Student: The target is the DUF732 domain-containing protein from Mycobacterium sp. GA-1285: MVCAVPAGADNQDQQFFRTLDSLGFVVSDPPLVVSQGHMICDEGLAHGVSWGEIHSQLLQWGYSHESASVIAIAAIETYCPAYQSVADQIAEGI

The starting binder is a nanobody, numbered sequentially along its chain: QVQLQESGGGLVQAGGSLRLSCAASGSIFTPSYMGWYRQAPGKQREFVAISYGDIISYAGSVKGRFTISRDNAKNTVYLQMNSLEPEDTAVYYCNVWVGGASYWGQGTQVTVSA

Modelled complex:
């Protein structure tokens, strides 16, 4: 059973959770994770913030190195696919 | 540049209440993301509460006891903490993200005695 998505979540957020699940990410607080996923795109990459700076912020929020990479890849693929080259670099470890 | 200053911490007995404040100074007025985090001795920093747009969420361990709020006129974010337990003992940090930049306060100590 996948974790239930809160009532009122849109189709995009449901896709985000499915992508996280496929990458082995366990979501313990769906509203927090969705908010941070949107922030990676809308407050980070769209403002020209580098992956290194976004990664540092994710660690400060309590993500491990691995889970920070997973949430960032999932967020880019779901919410801001124009930045797919960044997601590819994260997946390759560069 | 934004500077954040937490206040309102202190020593309180179990069952008591505290109200933390996080006052922002500088050129940034209305952050899009506001969060409270805490770090107990020997532990990693953990999520407490967030406000992002119309989303408000709490860590399971504080849900129903803590309330995040803001007063834009004072450029201040609050954390109302009720029914405090010794396990709530930690340094509490506020975090805001605005204009592509993240800002953290220096922390305020909360100590809950049995």

Tutor: All the structures and binding outcomes here are computed predictions, and none has been measured.

Student: What does G53R do in the binder's CDR2?

Tutor: G53 has no steady contact with the target. With arginine there, predicted affinity increases, and this mutant becomes the current lead. R53 forms salt bridges with target D42 and E43, so the gain probably comes from bringing a positive charge to two neighboring acidic residues on a helix.

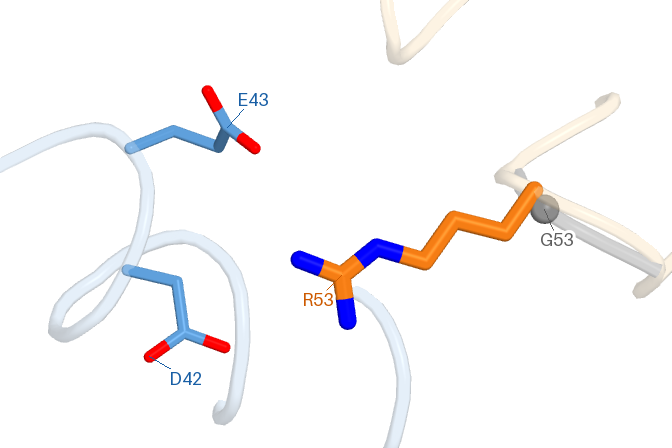
G53R is shown with target D42 and E43, with the old side chain gray, the new one orange and the target residues blue. Each close-up shows one of several predicted models, with close polar atoms joined by dashes; the text follows the consensus of the predictions, so the two can differ.

Student: What about W97T in CDR3?

Tutor: W97 lies against target M39, E43, Q57 and W61 and hydrogen-bonds to the E43 backbone. Computed binding goes down sharply with threonine, so W97 stays. The model cannot place this mutant reliably. Threonine is probably too small to span the surface that the broad indole ring covers.

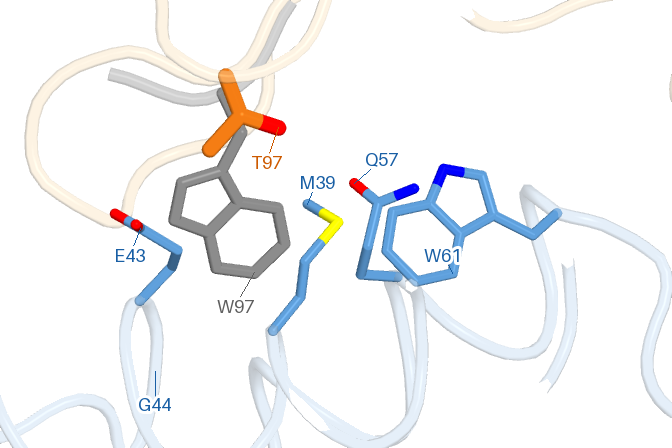
W97T is laid onto the earlier design's pose, beside target M39, E43, G44, Q57 and W61.

Student: How do I50S in CDR2 and G100R in CDR3 fare together?

Tutor: I50 rests against target L32, while G100 only grazes target E43, H47 and V49. The pair is predicted to strengthen binding greatly, and both mutations join G53R in the current lead.

S50 keeps just a faint contact with L32. R100 hydrogen-bonds to the backbone of target H47 and G48 and lies against V49, where a helix gives way to a loop. Elsewhere, binder Y52 gains packing and a hydrogen bond with target E43, and binder I55 meets target P31. Arginine's long reach and hydrogen-bond donors look well suited to that loop, though this mutant alone cannot divide the credit.

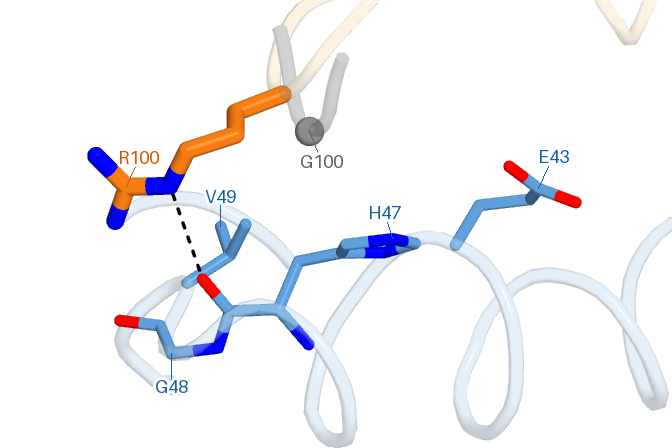
G100R is shown with target E43, H47, G48 and V49.

Student: What happens with S102A in CDR3?

Tutor: S102 sits against target Q57 and hydrogen-bonds to it. Predicted affinity decreases, and the current lead keeps serine. Alanine still touches Q57, but the hydrogen bond is gone, which suggests that the serine hydroxyl is a useful partner for the glutamine.

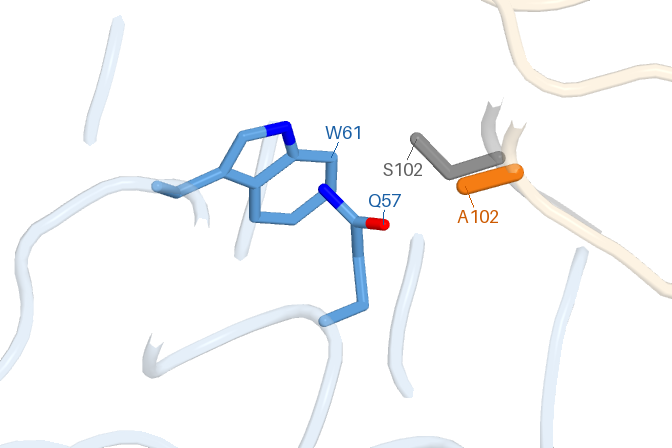
S102A is shown with target Q57 and W61.

Student: And G99R with A101S, in the same loop?

Tutor: G99 only brushes target E43, and A101 has no consistent partner. Computed binding is about the same, so neither mutation is adopted. R99 skims target E43 and H47, and S101 makes no lasting contact. A positive charge near an acidic residue evidently does not guarantee a salt bridge.

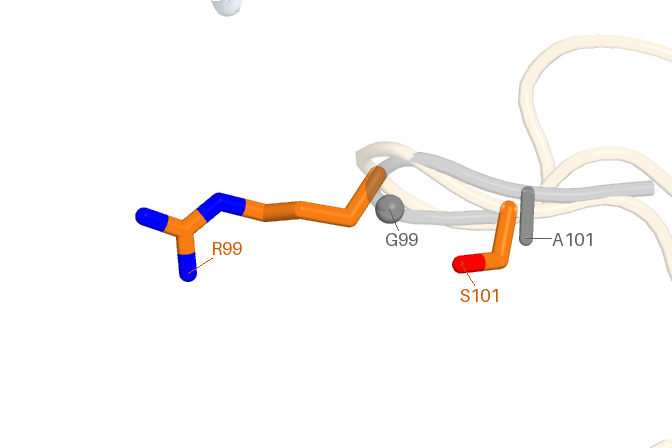
G99R and A101S are shown, with no target residue close enough to be drawn.

Student: What does S57G do in CDR2?

Tutor: In the current lead, S57 lies against target P31 and L32 and hydrogen-bonds to the L32 backbone. The mutant is much less likely to bind, by the model, and is set aside. It has no dependable bound arrangement to inspect. Losing the serine's contacts or loosening the backbone with glycine may matter in this particular sequence, but the cause is uncertain.

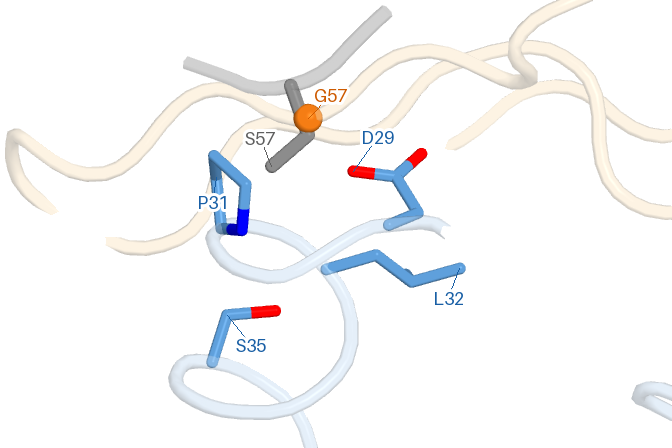
S57G is shown with target D29, P31, L32 and S35.

Student: How about S32N in CDR1?

Tutor: S32 hydrogen-bonds to target E43. Asparagine is predicted to weaken binding, so serine stays. N32 keeps a hydrogen bond to E43 and also packs against it, so the contacts do not explain the loss. Touching more of the target does not always improve a design.

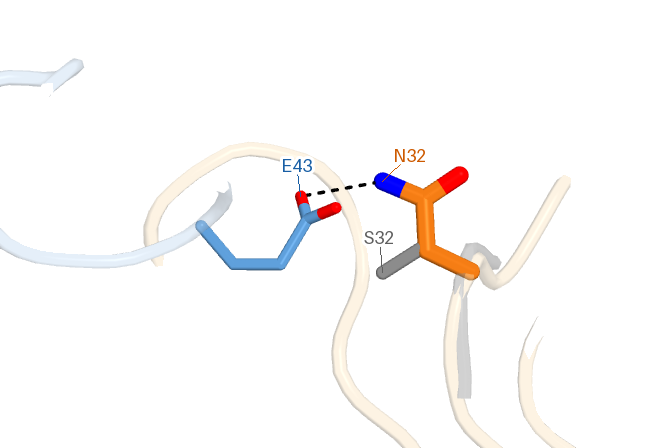
S32N is shown with target E43.

Student: What if S32N is combined with R100W?

Tutor: Besides the bond from S32 to target E43, this involves the contacts R100 makes with target V49 and the backbone of H47 and G48. Predicted affinity decreases steeply, and the current lead is unchanged. The model finds no convincing way to dock the mutant. A rigid, neutral tryptophan may be a poor substitute for a flexible, charged arginine, but S32N is unfavorable by itself, so R100W cannot take all the blame.

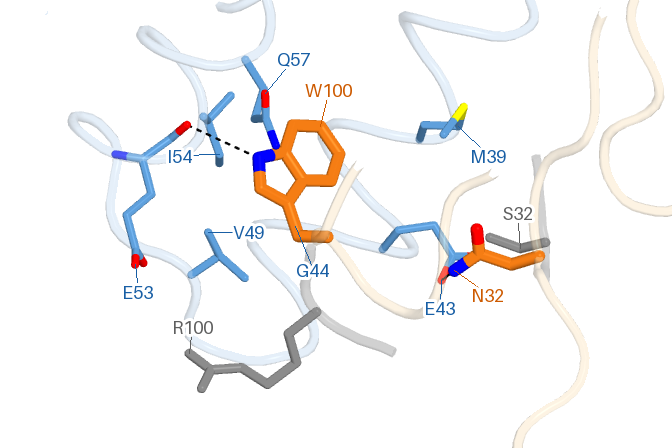
R100W and S32N are shown with target M39, E43, G44, V49, E53, I54 and Q57.

Student: And R100G by itself?

Tutor: This replaces the arginine contacting target H47, G48 and V49 with the original glycine, while keeping S50. Computed binding goes down a long way, so R100 is retained. G100 makes only glancing contact with target E43, H47 and V49, and the backbone hydrogen bonds disappear. This isolates position 100 and supports the idea that the arginine's hold on the loop is a major contribution.

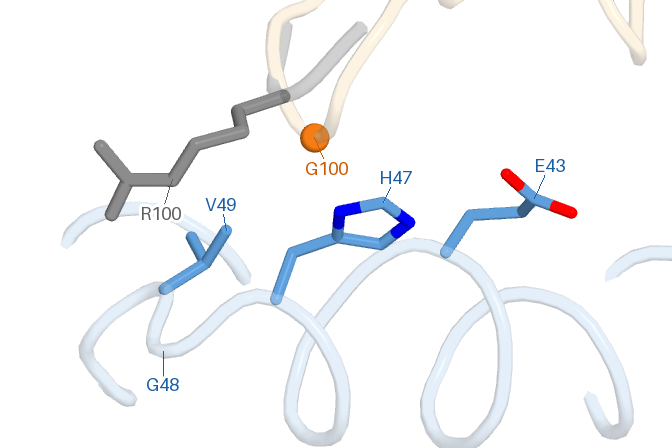
R100G is shown with target E43, H47, G48 and V49.

Student: What comes of pairing S57G with G99R?

Tutor: S57 has its contacts with target P31 and L32, including the backbone hydrogen bond, and G99 lightly touches target E43. Predicted affinity increases, and both mutations enter the current lead alongside I50S, G53R and G100R.

G57 now only grazes P31, and R99 only grazes E43, so these contacts do not account for the gain. S57G alone is strongly unfavorable, and G99R with A101S makes little difference. The effect of one mutation appears to depend on the other, and adding up their separate outcomes would mislead.

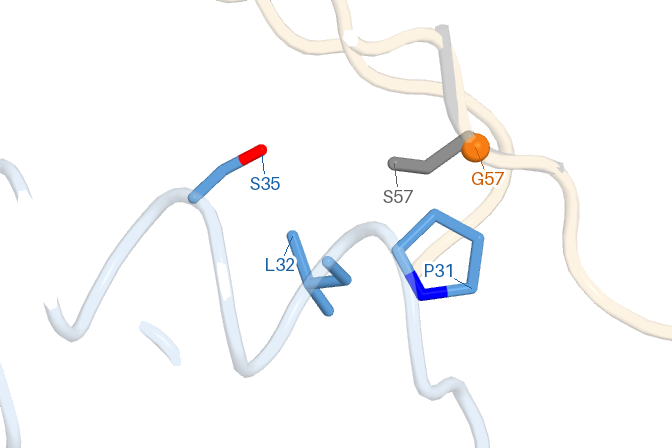
S57G is shown with target P31, L32 and S35.

Student: How does the mutant with Y33I in CDR1 and R100K fare?

Tutor: Y33 nestles against target M39 and W61. R100 hydrogen-bonds to the backbone of target H47 and G48, and now lies along both H47 and V49. The pair is predicted to weaken binding severely, and neither mutation is kept. No trustworthy complex emerges. Isoleucine lacks tyrosine's flat aromatic face, and lysine keeps the charge without arginine's spread of hydrogen-bond donors. Either loss, or both, could be responsible.

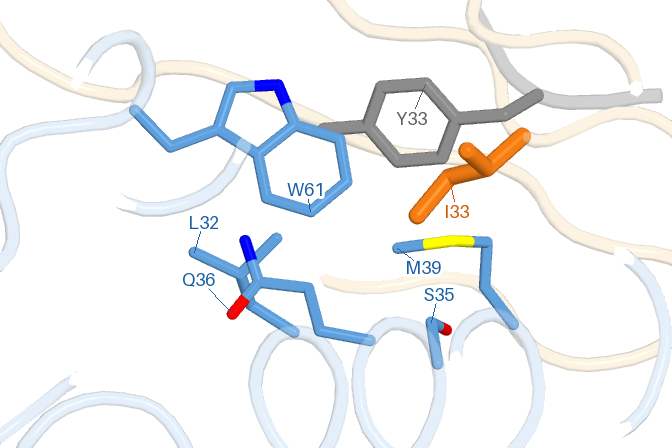
Y33I is shown with target L32, S35, Q36, M39 and W61.

Student: What does R100G do now that position 99 is an arginine?

Tutor: R100 starts from those same contacts with target H47, G48 and V49. By the model, the glycine mutant is far less likely to bind, and the current lead stands. G100 just skims target E43 and V49. Binder Y52 gains contact with target H38, R53 a salt bridge to target E43, and W97 contact with target W61. Apparently neither these additions nor the neighboring R99 can replace an arginine at position 100.

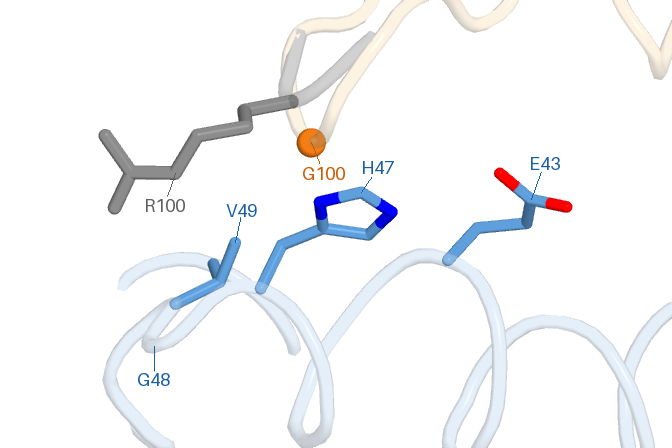
R100G is shown beside target E43, H47, G48 and V49.

Student: What about F29S in CDR1?

Tutor: F29 makes no regular contact with the target. Predicted affinity is essentially unchanged, and the current lead keeps phenylalanine. S29 finds no partner either, which fits a position outside the interface.

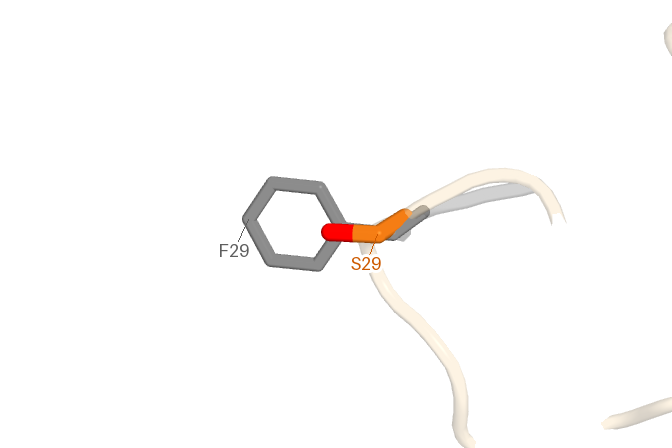
F29S is shown, with no target residue near enough to be drawn.

Student: And F29S together with Y33W?

Tutor: F29 has no target partner, while Y33 rests on target M39 and W61. Computed binding holds roughly level, so the pair is not carried forward. S29 remains out of contact. W33 keeps M39 and W61 and also reaches target L32 and Q36, while binder S32 gains packing and R53 a salt bridge with target E43. A second kind of aromatic ring seems able to do the tyrosine's job, though the extra contacts bring no clear benefit.

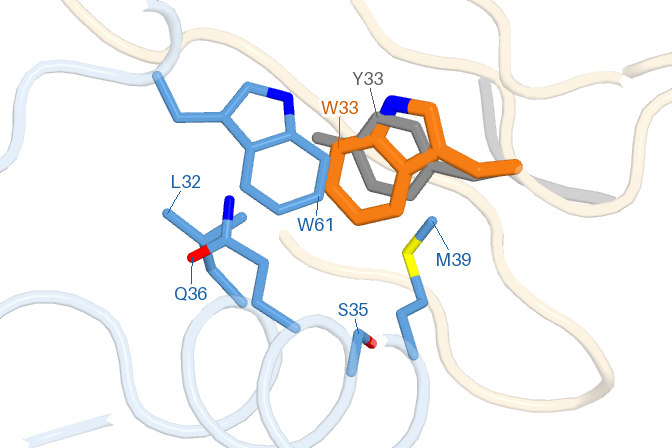
Y33W is shown with target L32, S35, Q36, M39 and W61.

Student: What happens with R99P and R100Q?

Tutor: R99 scarcely reaches target E43, whereas R100 engages target H47, G48 and V49. Predicted affinity decreases greatly, and both arginines stay.

P99 lies against H47. Q100 still packs with H47 and V49 and bonds to the H47 backbone, but the bond to G48 is lost. Binder R53 gains a salt bridge to target E43, and W97 gains contact with target W61. The cost could come from the missing hydrogen bond, the removal of two positive charges near an acidic surface, or proline's constraint on the loop. This mutant cannot separate them.

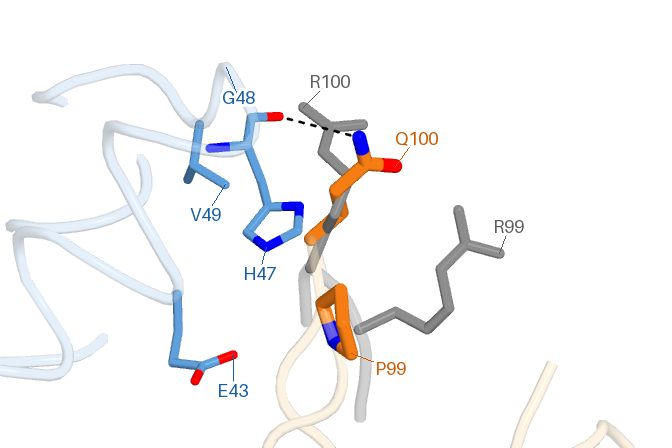
R100Q and R99P are shown with target E43, H47, G48 and V49.

Student: What does A101S do alone?

Tutor: A101 has no stable contact with the target. The mutant is about as likely to bind, by the model, and alanine is retained. S101 also stays clear of the target, so its hydroxyl probably has nothing there to bond with.

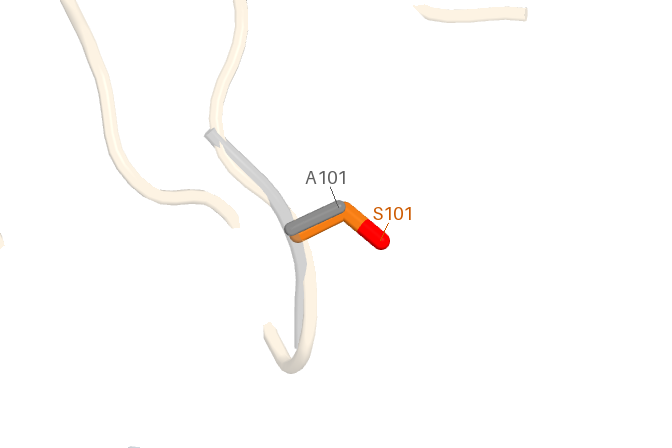
A101S is shown, with no target residue close enough to be drawn.

Student: How about R53I with N95S in CDR3?

Tutor: In the current lead, R53 lies against target D42 and forms a salt bridge with it, and N95 hydrogen-bonds to target W61. Computed binding goes down heavily, and neither mutation is adopted. The mutant's position on the target is too uncertain to read contacts from. Isoleucine cannot form a salt bridge, and serine may be too short to reach W61, but their separate costs are unknown.

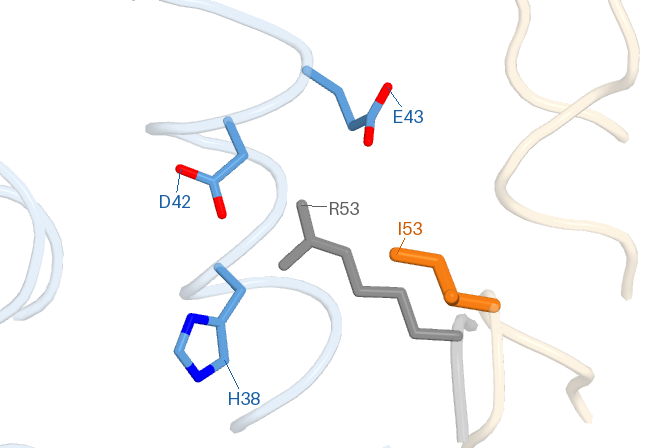
R53I is laid onto the earlier design's pose, beside target H38, D42 and E43.

Student: Which design is best overall?

Tutor: It is the current lead, with I50S, G53R, S57G, G99R and G100R. Its predicted affinity is far higher than that of the starting nanobody, and its interface is modelled with confidence.

Its sequence is: QVQLQESGGGLVQAGGSLRLSCAASGSIFTPSYMGWYRQAPGKQREFVASSYRDIIGYAGSVKGRFTISRDNAKNTVYLQMNSLEPEDTAVYYCNVWVRRASYWGQGTQVTVSA

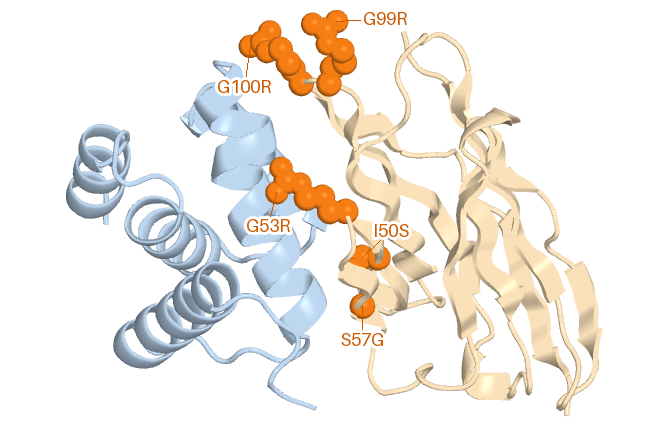
The whole final complex is shown with the target pale blue, the binder pale orange and the side chains that differ from the start as orange spheres.

Student: So what does this target want from a binder?

Tutor: The predictions favor arginine at two binder positions: 100, where it reaches target V49 and the backbone of H47 and G48, and 53, where it faces the acidic D42 and E43. They also favor broad aromatic side chains over the surface around target M39 and W61, with tryptophan at binder position 97 and either tyrosine or tryptophan at 33. Small hydrogen-bonding serines are preferred at 32, facing target E43, and at 102, facing target Q57.

Binder Y37, F47, Y52, I55 and W104 complete the modelled interface, though no mutant tests them, and N95 bonds to target W61 but is changed only in a pair. Positions 29 and 101 seem indifferent to the serines tried there.

The predictions argue against shrinking W97, stripping the hydroxyl from S102 or putting asparagine at 32, and every mutant that gives up R100 fares far worse. Glycine at 57 is favored only in the company of arginine at 99, so those two are best carried together.